User: The target is 8-oxo-dGTP diphosphatase from Methylacidiphilum.

Target sequence: MTPIDSSSGMQHLGLRPEIPRFALTTDCVVIGFMPDSLHLLLIQRRNPPFQGMWALPGGFVEENEDLEEAALRELKEETNISPSRIVQIGAFGKPGRDPRGRVISIAFLLVMPFENLKPTAGDDAKKACFFPLNQLPLLAFDHQSIIAQGCQKLLFLLNGEKEDNPFALEKVDKKVFQKILKEALDKMSKKN

Starting minibinder: QFAAAYASDNFAKSERMNELFVEFYRQERRARGLADDDPPDYDLDRELFAEFLRRNPEFRQPQ

Computed backbone of the complex, before any changes:
């Protein structure tokens, strides 16, 4: 394995083909809440692959930005949402998860009151919609797996101490949300 | 409860769709002489997904 030249980024490792080149994306699980419901924000893809399918907001990490920065940029570009806080869910790197090539996604979670999450009207309204967690559409890529882990992360945060929860969920009925999440996760783990 | 069952069907269905499409996509690119790591071609990629949906209508979404 030859050393990586950090001065040029991944594109300038080009005369050392034995070093694999992976692209990175970010994807964001955005959950809007009301007193008795959780809704997931999805965008409808305009470009191949999976054109017309629903997906998490996200996109490729650019050369000069960090992972959280990329997630926030893509979320703003695709949904016009600019949160102050997101939490990393994890990394998704199964070979073949993305037909475009060897792509790893770094996934993030955002949870906020539904009234603070508003889709844009017109053409953009057809590009971004909220879905109840029990009524999700077909999903592009491996985004069903990302959503399941996002739900597990939220359930973990709801079970923890308030100081460890970045989303200010202290005034919600945690038992209602825990029930919704547990039911959704149970269904997500079943194969037909 | 009934709504949860519908969502569960779409999760398993999405996983199956992704797996089938990736295999179809790779096979069709190879048949055209493309390597797996050759860059995407926007027009071909659009046609391949459209053809995949024609062959697998269970994955079509309401408009």

All structures and binding changes here are a computational model's predictions, not observations.

What does F21A/P40N do to the binder?

Model: It scores below the starting design, which remains the running best. F21, on the binder's first helix, lies against target P49, F50 and P99, while loop residue P40 only grazes target R100. The mutant has no reliable placement. Losing the aromatic ring is a plausible cause, though the mutations are not separated.

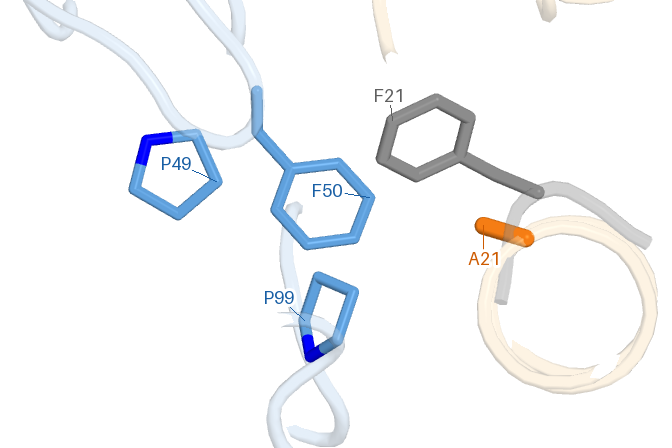
F21A is shown with target P49, F50 and P99, the old side chain in gray, the new one in orange and target residues in blue. Only one of the repeated predictions is pictured each time, with dashes for its possible hydrogen bonds; a bond that most other predictions lack is treated as absent in the text.

User: What about S14K/F21V?

Model: Predicted affinity falls sharply, and the model cannot settle on a binding position. Binder S14, also on the first helix, hydrogen-bonds to the backbone of target L139. Lysine may be too long for that spot, and valine probably cannot cover the surface that binder F21 does.

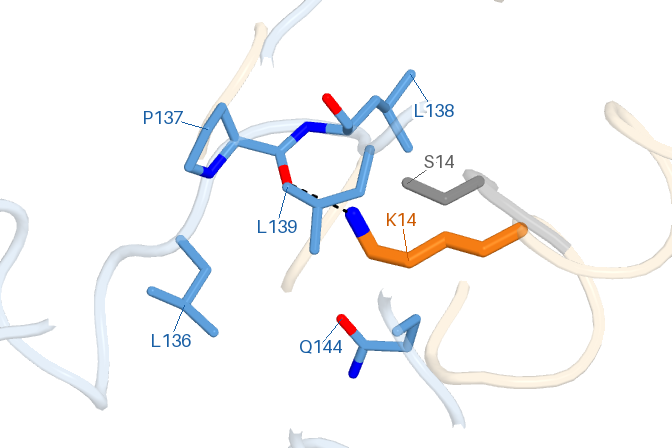
S14K is shown with target L138, L139 and Q144.

User: And E15P/R46M?

Model: This design is far less likely to bind, by the model. Binder E15 only brushes target Q144, and binder R46, on the second helix, brushes target P48 and Q51. Such light contacts hardly explain why no dependable complex emerges. Proline lacks a backbone NH and may disrupt the first helix.

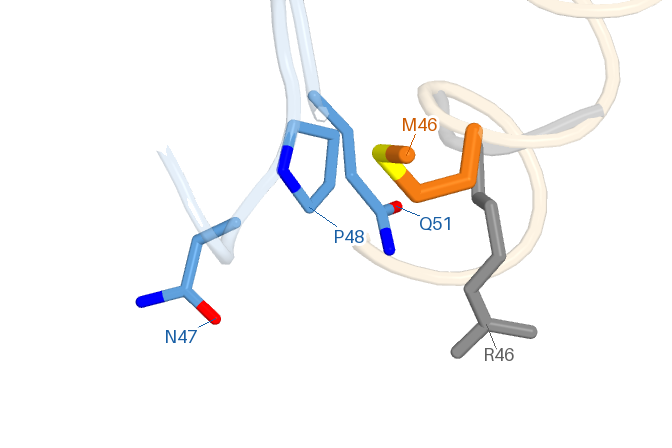
R46M is shown near target N47, P48 and Q51, with the variant laid onto the earlier design's pose.

User: How does F2I/N18L fare?

Model: It scores far above the starting design and becomes the running best. Binder N18, on the first helix, touches target F141 and hydrogen-bonds to its backbone. Leucine gives up that bond but nestles against target F50, R97, F141 and D142. Binder V22 and Q61 lose contact with target G96 and L138, respectively. Position 2, in the binder's opening loop, makes no lasting contact either way, so nonpolar packing at 18 is the likelier source of the gain.

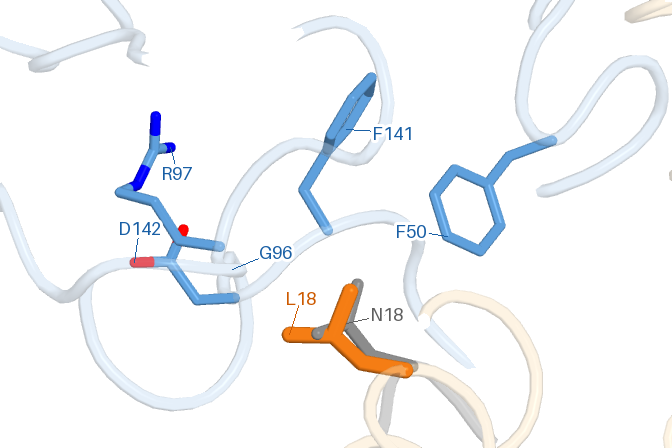
N18L is shown with target F50, R97, F141 and D142.

User: What happens with I2V/M17K?

Model: The pair is predicted to be strongly deleterious, leaving no trustworthy pose. Binder I2 has no stable partner here, but M17, on the first helix, rests on target F50 and M53. Lysine would put a charge against those greasy side chains, which probably accounts for the loss.

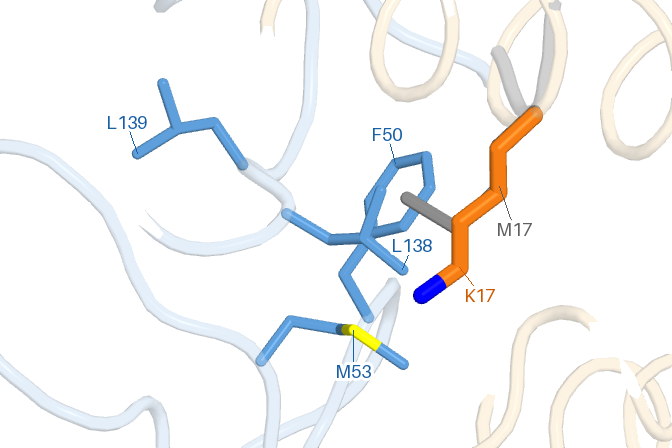
M17K is shown near target F50, M53 and L138, with the variant laid onto the earlier design's pose.

User: And Q1I/F49L?

Model: It scores far below the running best. Binder Q1 makes no persistent contact, whereas F49, on the second helix, covers target F50, Q51 and M53. The model cannot place the mutant with confidence. Leucine is still hydrophobic, so the ring's size and flat shape may matter.

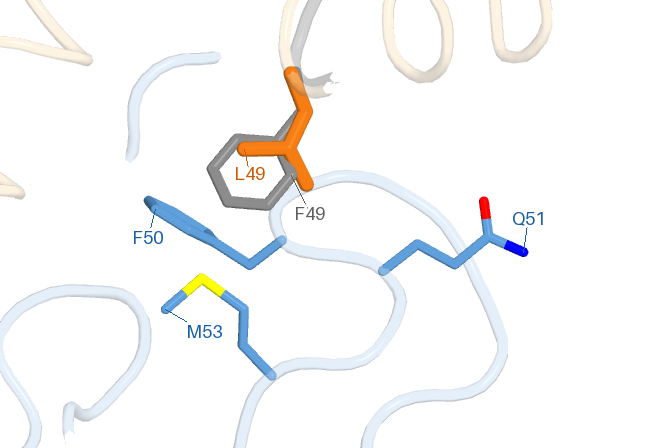
F49L is shown with target F50, Q51 and M53.

User: What does L18I/L53I do?

Model: Predicted affinity drops steeply, and the binding position becomes uncertain. Binder L18 sits among target F50, R97, F141 and D142, and binder L53, on the second helix, touches target M53. Isoleucine branches closer to the backbone, which could spoil either fit and suits a helix less well.

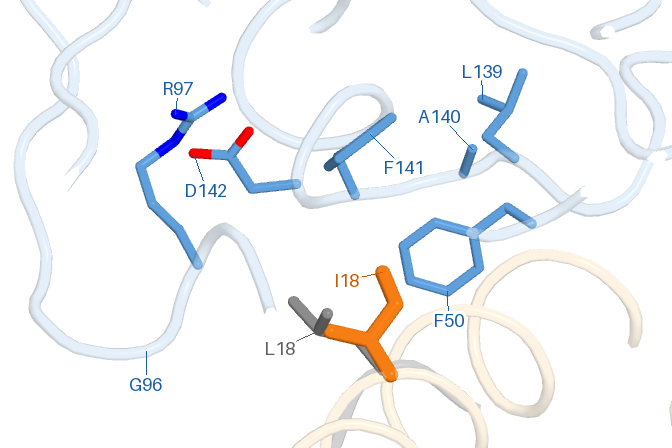
L18I is shown with target F50, R97, F141 and D142.

User: How about A5G/Y42D?

Model: This design is predicted to bind better and becomes the running best. Binder position 5, in the opening loop, stays free of regular contacts. On the second helix, Y42 hydrogen-bonds to target N47 and leans on N47 and P48, while aspartate keeps only P48. Binder R46 gains packing against target Q51. These contacts do not clearly explain the improvement, and either mutation could be responsible.

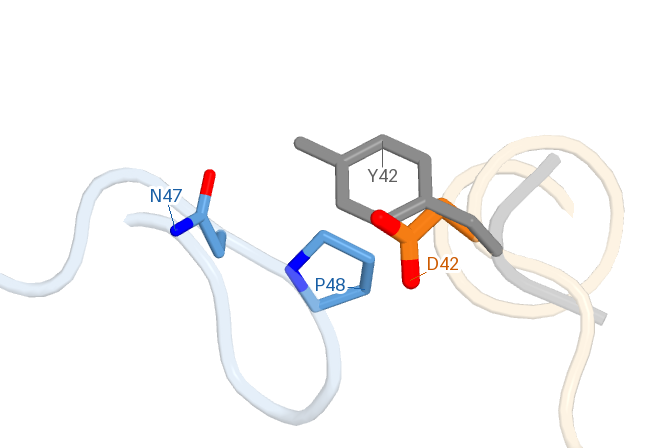
Y42D is shown with target N47 and P48.

User: What about D9E/E15K/R46E?

Model: The set is predicted to be about neutral, so the running best stands. Binder loop position 9 still has no steady partner, and K15 skims target Q144 much as E15 does. Glutamate at binder position 46 loses arginine's hydrogen bond to the backbone of target R46 and its packing on target Q51, but keeps the contact with target P48 and its own backbone bond to Q51. Binder F21 picks up target P49, perhaps offsetting the losses.

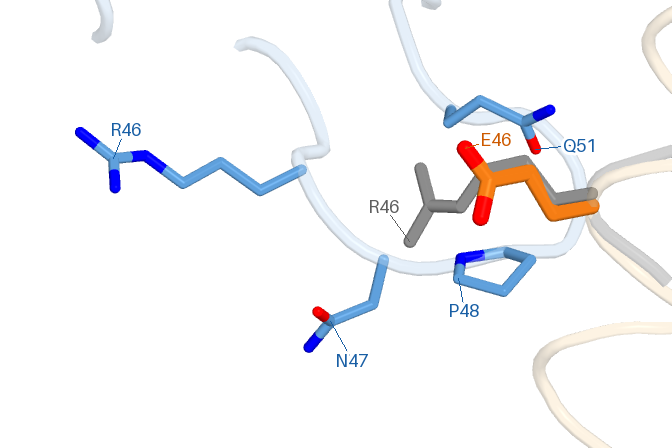
Binder mutation R46E is shown with target R46, P48 and Q51.

User: And Y6Q/K13L/Q61F?

Model: It scores below the running best. Binder Y6, in the opening loop, lies on target L136 and P137, whereas glutamine only grazes target Q135 and L136. On the first helix, L13 touches target L138 as K13 does. In the binder's tail, F61 meets target G52 and M53 but gives up Q61's packing and hydrogen bond with target L138. Binder L53 also leaves target M53, while V22 regains target G96. Weaker contacts at both ends may explain the decline.

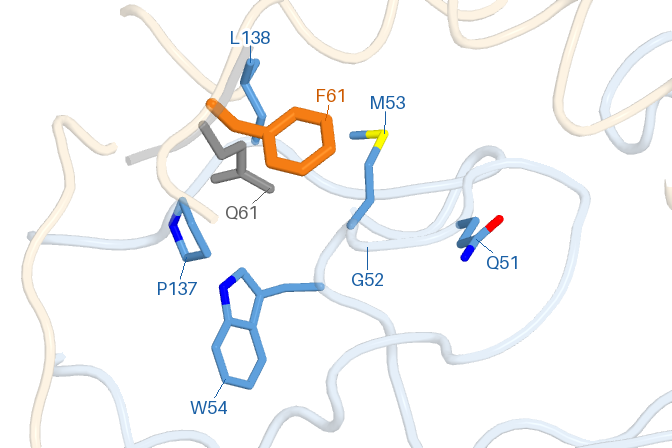
Q61F is shown with target G52, M53 and L138.

User: What does L18N/D42R do?

Model: It is less likely to bind than the running best, by the model. Binder N18 hydrogen-bonds to target Q144 and the backbones of L139 and F141, but lacks leucine's packing on target R97 and D142. Binder R42 keeps target P48 and adds a hydrogen bond to target N47, while binder V22 shifts from target P99 to G96. The new bonds may not repay the cost of shedding water, which fits the earlier gain with leucine at 18, although R42 could contribute.

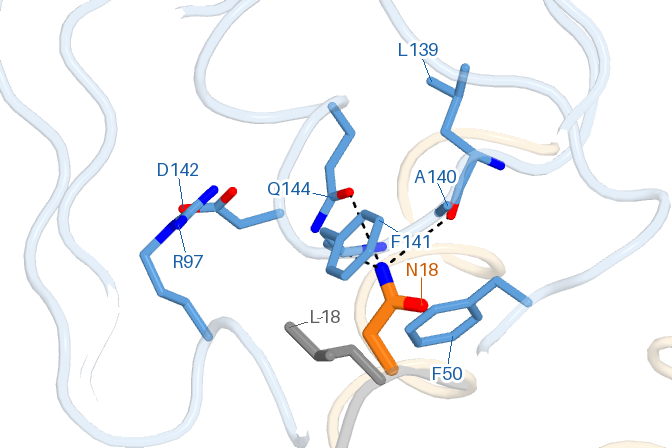
L18N is shown with target F50, L139, F141 and Q144.

User: How does K13Y/L53Y/Q61R fare?

Model: It is predicted to bind much worse, with no convincing placement. In the running best, binder K13 touches target L138, binder L53 touches target M53, and binder Q61 reaches both. Bulkier side chains could crowd this shared patch, but no single mutation can be blamed.

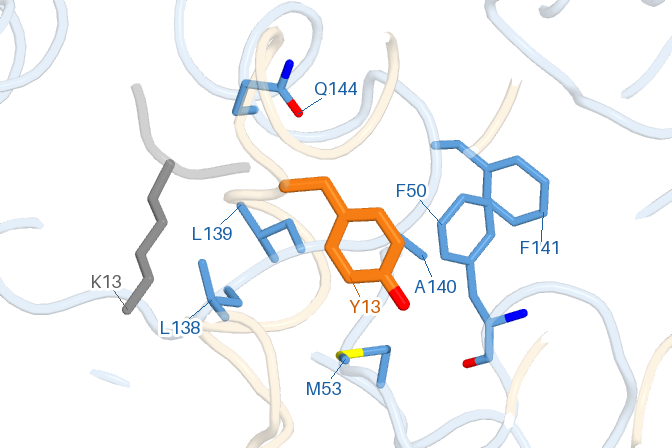
K13Y is shown near target M53, L138 and L139, with the variant laid onto the earlier design's pose.

User: And S14L/V22Y?

Model: Predicted affinity falls a long way, and the model finds no firm pose. Leucine cannot make binder S14's side-chain hydrogen bond to the backbone of target L139, and tyrosine is much larger than V22, which meets target P99 from the first helix. As with S14K, the result suggests that position 14 needs to stay small.

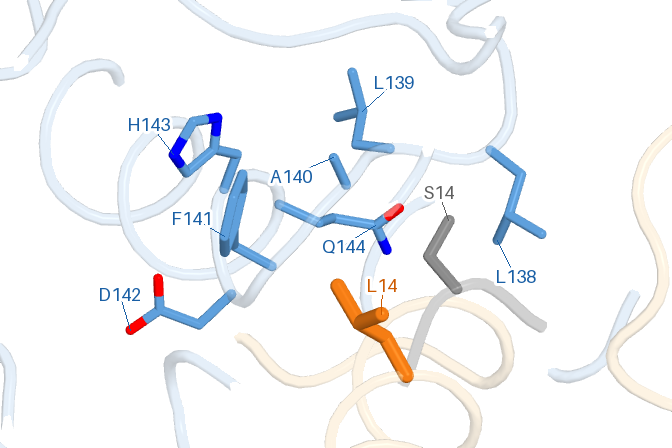
S14L is shown with target L139, F141 and Q144.

User: What about A4K/D9E/R46E?

Model: This design scores above the running best and replaces it. Binder K4 has no lasting contact, but the opening loop rearranges. E9 takes over from binder N10, bonding backbone to backbone with target L136 and resting on P137 and L138. Binder Y6 gains target W54, and S8 touches target Q135 and hydrogen-bonds to the backbone of N134. Binder E46 again keeps target P48 and the backbone bond to Q51. D9E/R46E is about neutral alongside E15K, so the difference lies in adding K4, keeping E15, or both.

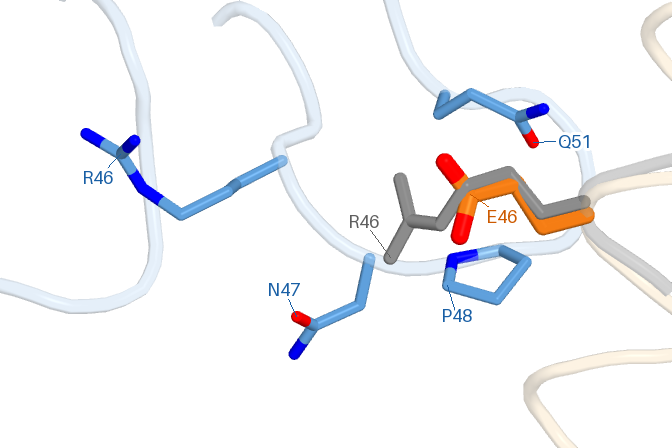
Binder mutation R46E is shown with target R46, N47, P48 and Q51.

User: What happens with E15K/D37S?

Model: The pair is predicted to be highly deleterious, and no reliable complex forms. Binder E15 only skims target Q144, and loop residue D37 has no regular partner, so the contacts offer little explanation. E15K also appears in a neutral design, pointing to D37S or to the changed context.

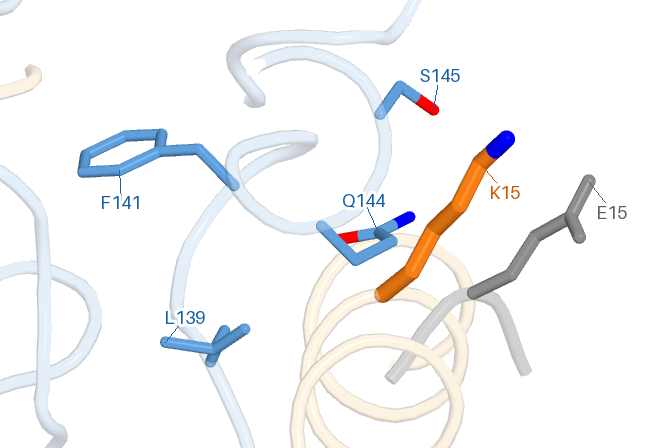
E15K is shown near target F141, Q144 and S145, with the variant laid onto the earlier design's pose.

User: And E15Y/D45R?

Model: It scores far below the running best, and the binder docks differently. Y15 lies against target F114, L117, K118, P119 and F130, rather than near Q144. On the binder's second helix, D45 rests on target P48, but R45 only brushes target N134 and Q135. The tyrosine's new contacts apparently do not make up for leaving the original arrangement.

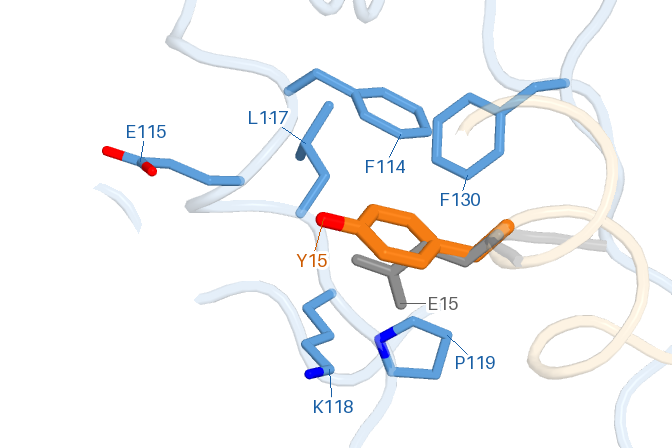
E15Y is shown with target F114, L117, P119 and F130, with the old binder laid onto the new pose.

User: How about I2M/F21Y/V22P?

Model: The model makes it much less likely to bind. Binder I2 now sits against target H39 and F114, and methionine loses both. Binder Y21 keeps target F50 and P99 but not P49, while P22 loses target P99 and may bend the helix. Binder Y6 and S8 also lose their recently gained contacts as N10 returns to target L136. Any of these changes could contribute.

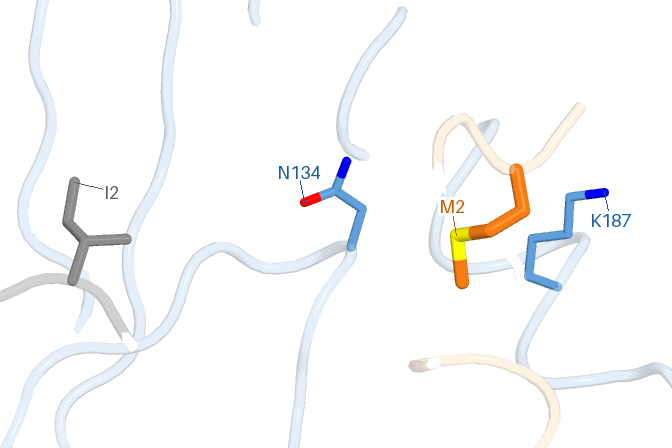
I2M is shown with target N134 and K187, with the old binder laid onto the new pose.

User: What does F21N/Y25N/R26E do?

Model: Predicted affinity falls heavily. On the binder's first helix, N21 retains target F50 but loses P49 and P99, N25 only grazes the P99 that tyrosine covers, and E26 loses arginine's faint touch on target G96. Binder Y6 and S8 again lose their gains. Aromatic rings stack well on prolines, so small polar replacements probably leave this surface poorly covered.

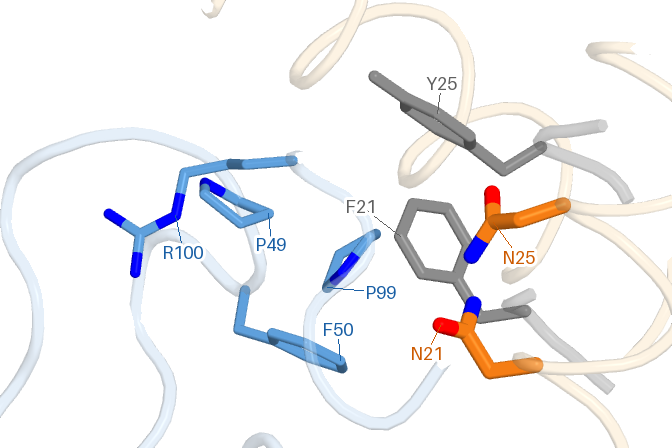
F21N and Y25N are shown with target P49, F50, P99 and R100.

User: Which design is best overall, and what does this target want?

Model: The best carries F2I/A4K/A5G/D9E/N18L/Y42D/R46E. It scores far above the start, with a confidently predicted interface.

Best design: QIAKGYASENFAKSERMLELFVEFYRQERRARGLADDDPPDDDLDEELFAEFLRRNPEFRQPQ

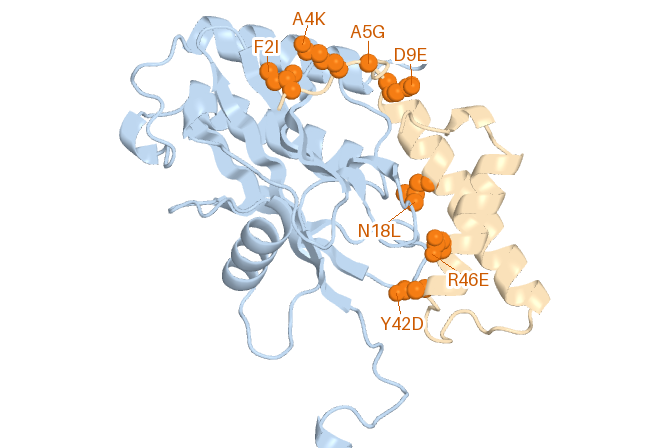
The whole final complex is shown with the target in pale blue, the binder in pale orange and side chains that differ from the start as orange spheres.

Because the mutations come in groups, preferences at single positions are inferences. The predictions favor a nonpolar center around target F50 and M53, formed by binder M17, L18, F21, F49 and L53, with F21, V22 and Y25 covering target P99. Shape seems to matter too, with leucine favored at 18 and 53 and phenylalanine at 21 and 49.

Alongside, they favor a small hydrogen-bonding serine at binder position 14 for the backbone of target L139. Binder F11 lies against target L136, I147 and M188, and Q61 against target M53 and L138. The binder's opening loop adds backbone bonds to target F130 and L136, with I2 and Y6 supplying hydrophobic contacts. Acidic side chains are accommodated at binder positions 42, 45 and 46, beside target P48.

The predictions argue against charged or polar groups in the nonpolar center, smaller replacements for the aromatic rings, bulk at binder position 14 and prolines within the first helix.